A minibinder against a DsrE/DsrF-like protein

The surface covered by this binder, on a DsrE/DsrF-like family protein from Litorivicinus lipolyticus, consisted of helices bearing both charged and nonpolar side chains, together with an adjoining proline-containing loop.

Target sequence: MVPLQAPSFTQLSNHNFDELSALLMRADDLARASNFSPVEPVTFVLHGDEINLFKRANYGVNQSLVDLAARLDAFKVIDVRVCETWLRDNQVAVTDLPPFVELVPFGPSFQAGLARSGAIPF

Starting binder, 65 residues: NERFKKLLEFIKEYRPEIKKKLSPKKRFKFDAIVKIIEHIYEYGSEDQSEGLLKEYFDELFEVIQ

This is the structural model for those sequences.
Amino acid sequence: MVPLQAPSFTQLSNHNFDELSALLMRADDLARASNFSPVEPVTFVLHGDEINLFKRANYGVNQSLVDLAARLDAFKVIDVRVCETWLRDNQVAVTDLPPFVELVPFGPSFQAGLARSGAIPF
Amino acid sequence: NERFKKLLEFIKEYRPEIKKKLSPKKRFKFDAIVKIIEHIYEYGSEDQSEGLLKEYFDELFEVIQ
């Protein structure tokens, strides 16, 4: 288990609802255990099909997942970074996503940079 | 509902004055809840989210007290 005082980041394998939901719920559990004390957020690097879960068109189906992410972002428990290259390749506009996400040019490179800087897999 | 929208605009207009009266912990919570309310308003229809908006506004006013 990665301690909350160390920077950490996601390493998505399946890029689906179940994987993302489990990671969000785990971050929520850790935040509740610390009474939402601000520390280093967990960086969620989204660079595959899981990005579709956050699209405005899909909000009706994914509301609970998106709202959980919004809450965790608002309390600085997580930091959601979305791969701009994936968006471009899939013809998704940044305005199709929630306002709390931030873009990175290329998700895999950003993730590798986090690891190189000493962040630990979440 | 126009009432929730006007309430949010009022809170944002007086945000500096409200925050000056809050402890650092309450300022953090205030900012987080305002962000969440903004997200719900931007993404959800007011009809679908009315109960959730009410809950977060109730929480916000608990913080301000």

All structures were computed rather than measured, and every effect described rests on how a structure prediction rated the interface.

The binder initially engaged the target through its second helix. Its Phe28, Lys29, Ala32 and Ile36 gathered around target Phe75, while its Lys35, His39 and Glu42 made polar contacts with target Asp73, Asp67 and Arg56, respectively. Binder Tyr43 lay against the proline loop, and Tyr56 on the third helix hydrogen-bonded to target Arg71. Each step modified the current lead, the best design up to that point.

The first step changed binder glutamate 59 to aspartate and was computed to be unfavorable. This third-helix glutamate had only grazed target Arg71, and the shorter aspartate made no lasting contact. So marginal a contact explained little, and the starting design remained the lead.

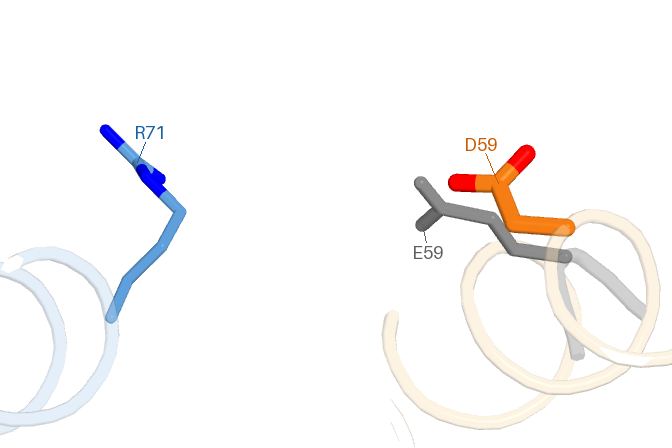
Glutamate 59 to aspartate near target Arg71, with the old side chain in gray, the new one in orange and the target residue in blue. These views use one predicted model apiece and draw its polar contacts as dashes; only those that persist from model to model count as bonds in the text.

Changing histidine 39 to tyrosine, in the second helix, gave a large predicted gain. Like histidine, tyrosine hydrogen-bonded to target Asp67 and rested against Ala70 and Phe100, but it also reached target Val66 and Pro99. The longer aromatic side chain probably filled this nonpolar patch better while still satisfying the aspartate. This design became the current lead.

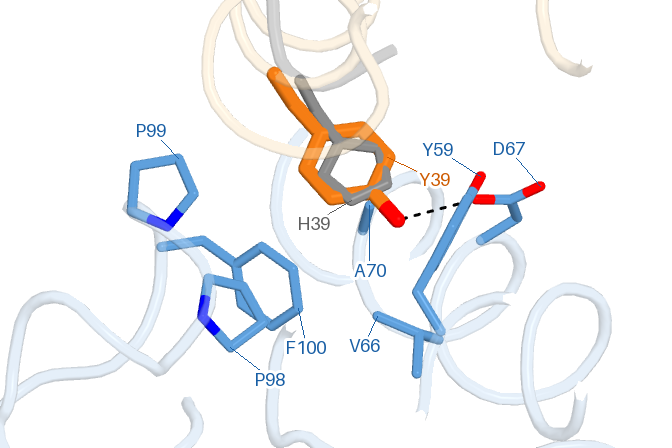
Histidine 39 to tyrosine among target Val66, Asp67, Ala70, Pro99 and Phe100.

Tyrosine 43 to isoleucine, combined with glutamine 48 to arginine, left the prediction about level and was not kept. Binder Tyr43 had hydrogen-bonded to the target backbone from Phe54 to Arg56 and lain against Tyr59, Val66 and the proline loop, while binder Gln48, in a loop, had brushed target Tyr59 and Gln63. The binder adopted another pose, in which neither new residue held a contact.

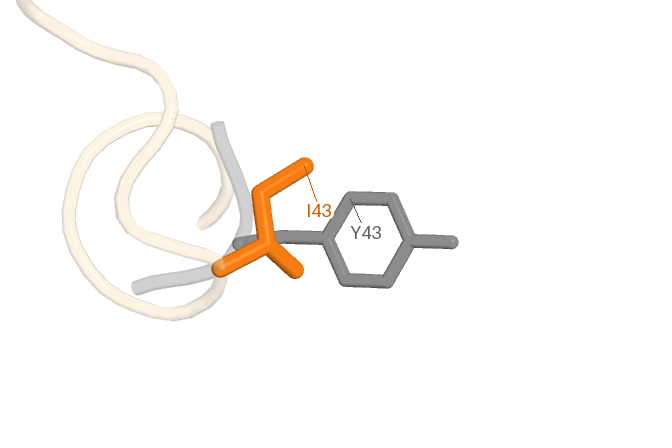
Tyrosine 43 to isoleucine, with the old binder overlaid on the new pose and no target residue close enough to draw.

The next step, phenylalanine 28 to glutamine with tyrosine 39 to leucine, was expected to hurt. The binder shifted, position 28 lost target Phe75 and Lys76, and position 39 lost both its nonpolar neighbors and its hydrogen bond. Removing either aromatic ring could have been responsible.

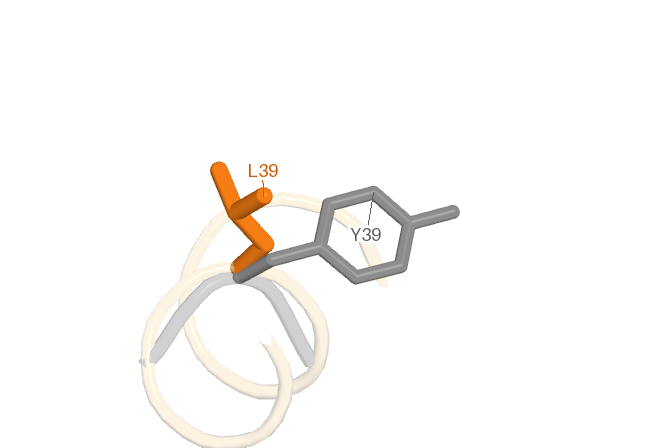
Tyrosine 39 to leucine, with the old binder superimposed on the new pose and no target residue in drawing range.

Tyrosine 43 to isoleucine, made alone, was computed to be roughly neutral, and the lead stayed as it was. The pose again differed, leaving the isoleucine without a stable partner. The alternative arrangement may have compensated for the lost tyrosine contacts, so the tie did not show that the two side chains were interchangeable.

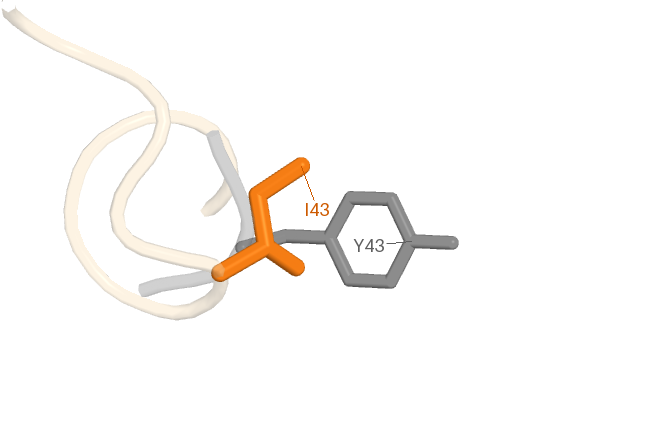
Tyrosine 43 to isoleucine alone, with the old binder laid over the new pose and no target residue near enough to show.

Lysine 35 to tryptophan together with glutamate 42 to tryptophan produced a large predicted loss. The lysine had formed a salt bridge with target Asp73, and the glutamate had touched target Pro99 and made a backbone hydrogen bond to Arg56. With two bulky rings replacing these second-helix charges, the binder could not be placed reliably, and neither change could be singled out.

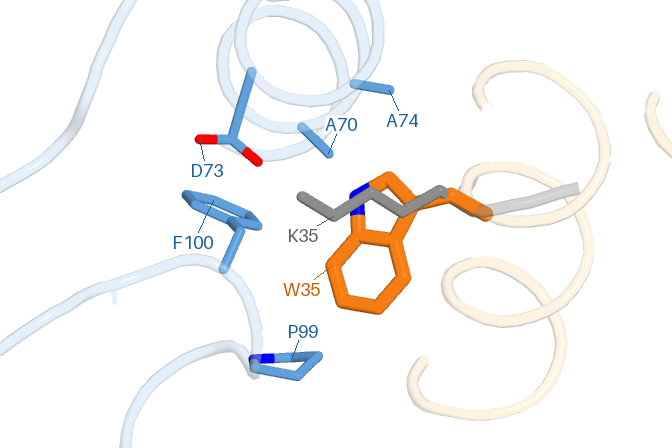
Lysine 35 to tryptophan, with target Ala70, Asp73, Ala74, Pro99 and Phe100.

On the binder's third helix, tyrosine 56 to tryptophan was disfavored by the calculation. Tryptophan leaned on target Arg71 but lacked the hydrogen bond that tyrosine had made, suggesting that the hydroxyl mattered. A salt bridge between binder Glu59 and Arg71, present in the current lead, also disappeared, as did the contact of binder Tyr39 with target Val66 and the bond from binder Tyr43 to target Lys55.

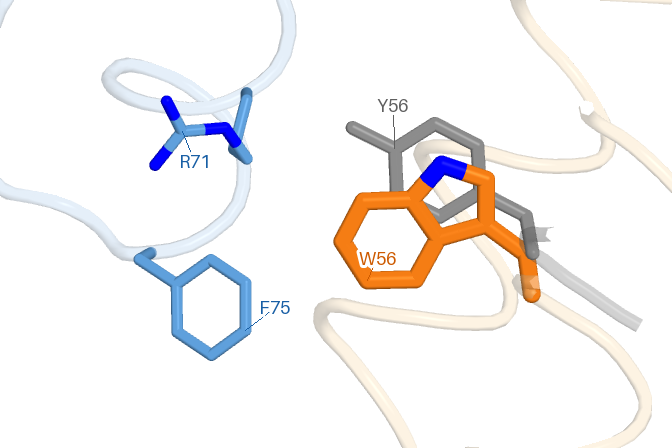
Tyrosine 56 to tryptophan beside target Arg71 and Phe75.

Pairing lysine 29 to phenylalanine with glutamate 59 to tyrosine was computed to be unfavorable. The phenylalanine kept target Phe75 and added target Phe36, but the new tyrosine found no steady partner. Target Arg71 lost both its salt bridge and its hydrogen bond with binder Tyr56, which may have outweighed the added aromatic contact.

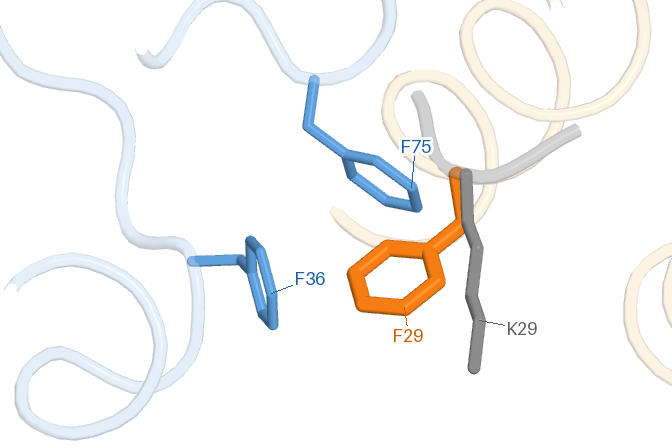
Lysine 29 to phenylalanine with target Phe36 and Phe75.

Alanine 32 to phenylalanine was expected to hurt greatly. The alanine's methyl group had sat against target Ala74 and Phe75. The ring apparently could not fit there, for the binder moved and placed it on another patch, including target Tyr59, Val66 and Phe100.

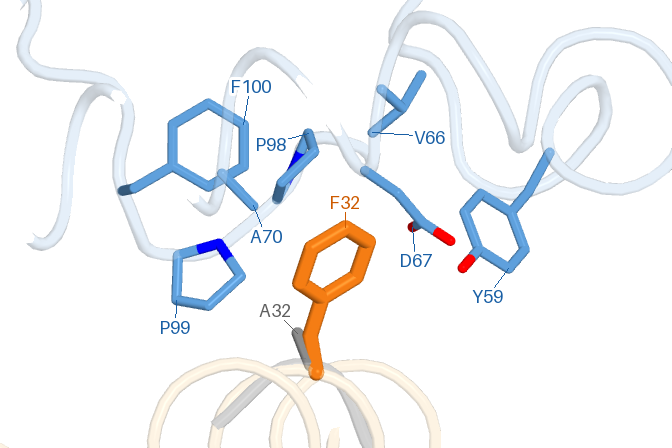
Alanine 32 to phenylalanine, with the old binder overlaid on the new pose, near target Tyr59, Val66, Ala70 and Pro98 to Phe100.

In the loop after the binder's second helix, glycine 44 to valine with serine 45 to proline was favored by the calculation. Glycine had only skimmed target Tyr59 and serine had made no lasting contact, whereas both replacements rested on that ring. Binder Tyr43 gained contact with target Lys55 and lost a hydrogen bond to the Arg56 backbone. Added nonpolar surface and a stiffer loop were plausible causes, though the two changes were not separated. Both passed into the current lead.

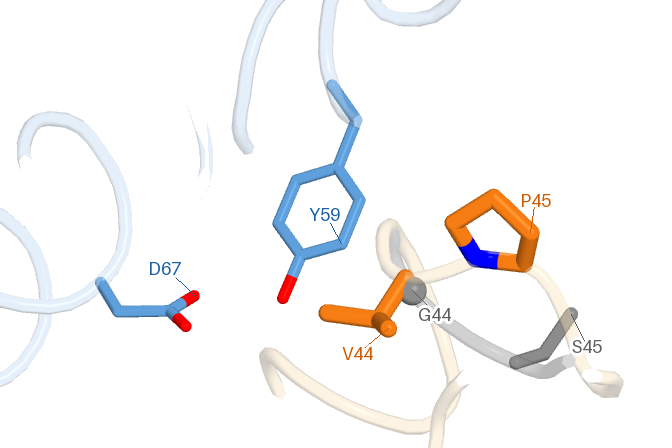
Glycine 44 to valine and serine 45 to proline, with target Tyr59 and Asp67.

Tyrosine 43 to methionine brought a predicted loss. Methionine retained contact with target Arg56, Tyr59, Pro98 and Pro99, but the hydrogen bonds at this position vanished, along with contacts to target Lys55, Val66 and Leu97. A new salt bridge from binder Glu42 to target Arg56 apparently did not compensate. Within this pose, the ring and its hydroxyl seemed to offer more than a flexible nonpolar chain.

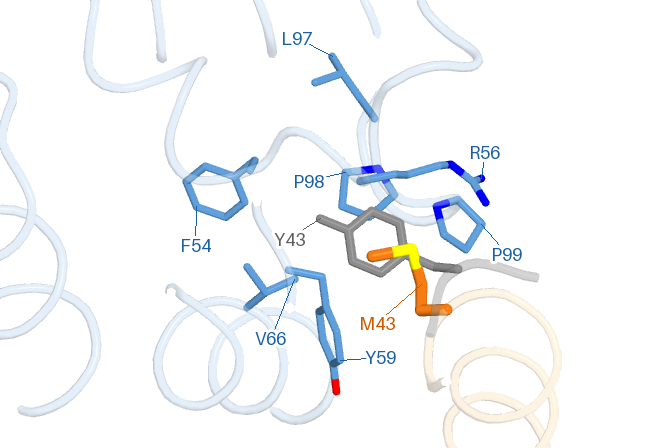
Tyrosine 43 to methionine among target Phe54, Arg56, Tyr59, Val66 and Leu97 to Pro99.

Tyrosine 43 to glutamine, accompanied by glutamine 65 to asparagine, was disfavored. The binder changed pose and position 43 disengaged, while its terminal residue 65 had no steady contact before or after. Loss of the tyrosine was the likelier cause, but the contacts did not explain why this rearrangement fared worse than those with isoleucine.

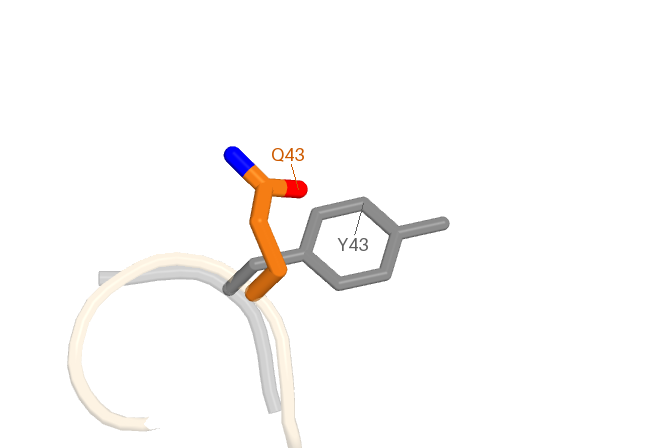
Tyrosine 43 to glutamine, with the old binder superimposed on the new pose and no target residue close enough to draw.

Glutamine 48 to arginine, on its own, made no appreciable difference to the prediction and was not carried forward. Arginine stayed against target Tyr59 and added a hydrogen bond to target Gln63, while binder Tyr43 lost its packing against target Lys55. The new bond may have been worth little in competition with water.

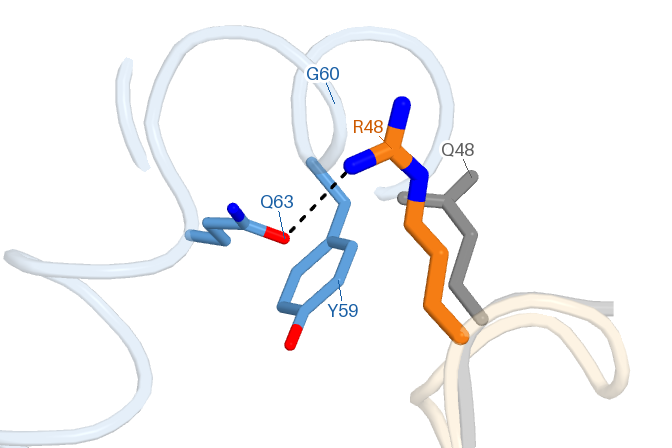
Glutamine 48 to arginine near target Tyr59, Gly60 and Gln63.

Changing binder tyrosine 56 to glutamate and glutamate 59 to tryptophan was computed to be strongly unfavorable. The salt bridge to target Arg71 moved to position 56, replacing the hydrogen bond, and the tryptophan made no stable contact. Binder Lys29 and Ile36 also lost target Phe75, suggesting that the paired changes disturbed the neighboring nonpolar cluster.

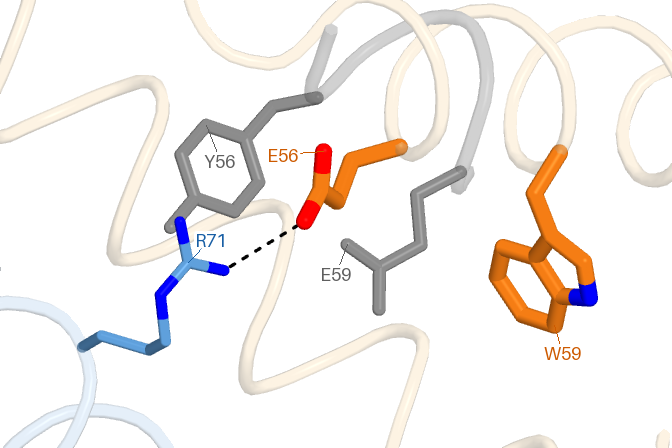
Tyrosine 56 to glutamate and glutamate 59 to tryptophan beside target Arg71.

Alanine 32 to methionine gave a large predicted loss. Methionine touched the same target residues, Ala74 and Phe75, so the contacts alone offered no explanation. Taken with the phenylalanine result, it suggested that the second helix approached too closely here to accommodate a large side chain.

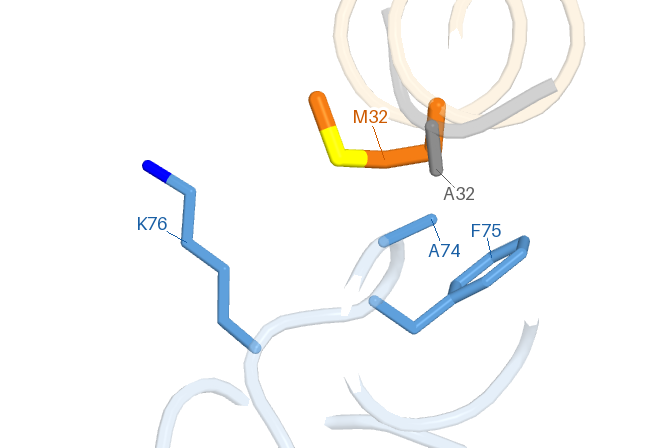
Alanine 32 to methionine with target Ala74, Phe75 and Lys76.

One helical turn along, isoleucine 36 to aspartate was strongly disfavored. Isoleucine had nestled against target Arg71, Ala74 and Phe75, whereas aspartate held no contact in the altered pose. Burying a carboxylate on this largely nonpolar patch was probably too costly, even with an arginine nearby.

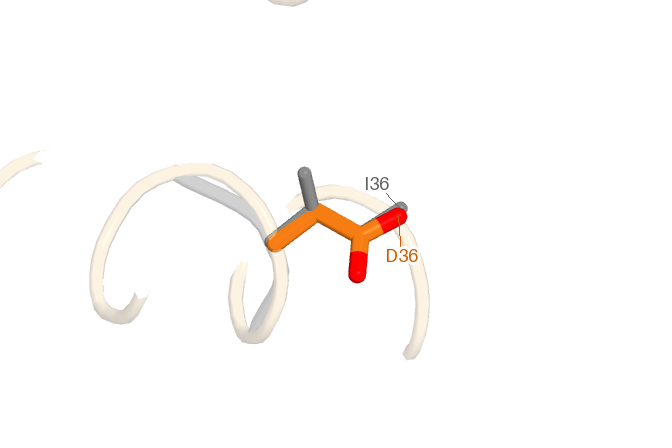
Isoleucine 36 to aspartate, with the old binder laid over the new pose and no target residue in drawing range.

The best design overall carried histidine 39 to tyrosine, glycine 44 to valine and serine 45 to proline. It represented a large predicted gain over the start, and its interface was modelled with confidence.

Final sequence: NERFKKLLEFIKEYRPEIKKKLSPKKRFKFDAIVKIIEYIYEYVPEDQSEGLLKEYFDELFEVIQ

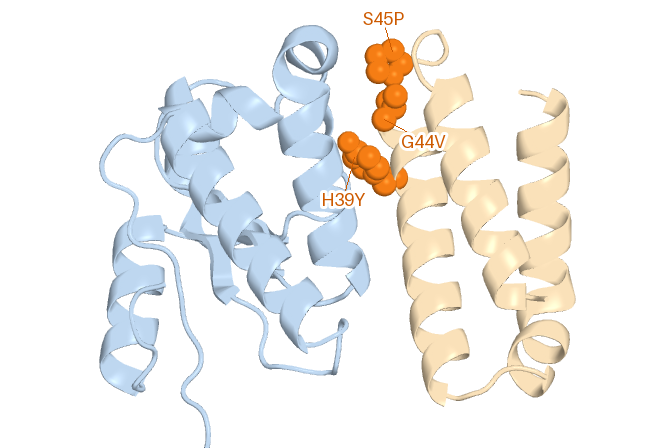
The final complex, with the target in pale blue, the binder in pale orange and the side chains that differ from the start as orange spheres.

The predictions favored a binder whose second helix presented a small residue at 32 and a nonpolar one at 36 to target Ala74 and Phe75, with binder Phe28 and Lys29 alongside. Tyrosine at 39 gave the clearest benefit, combining a hydrogen bond to target Asp67 with broad nonpolar contact. Tyrosine at 43 supported this pose, although isoleucine did about as well in another, and valine and proline at 44 and 45 were favored as a pair against target Tyr59.

Around this center, the favored design kept polar partners for the target's charges: binder Lys35 for Asp73, and binder Tyr56 and Glu59 for Arg71. The calculations argued against bulk at 32, a negative charge at 36, and combinations that traded the salt-bridging side chains for large aromatic rings.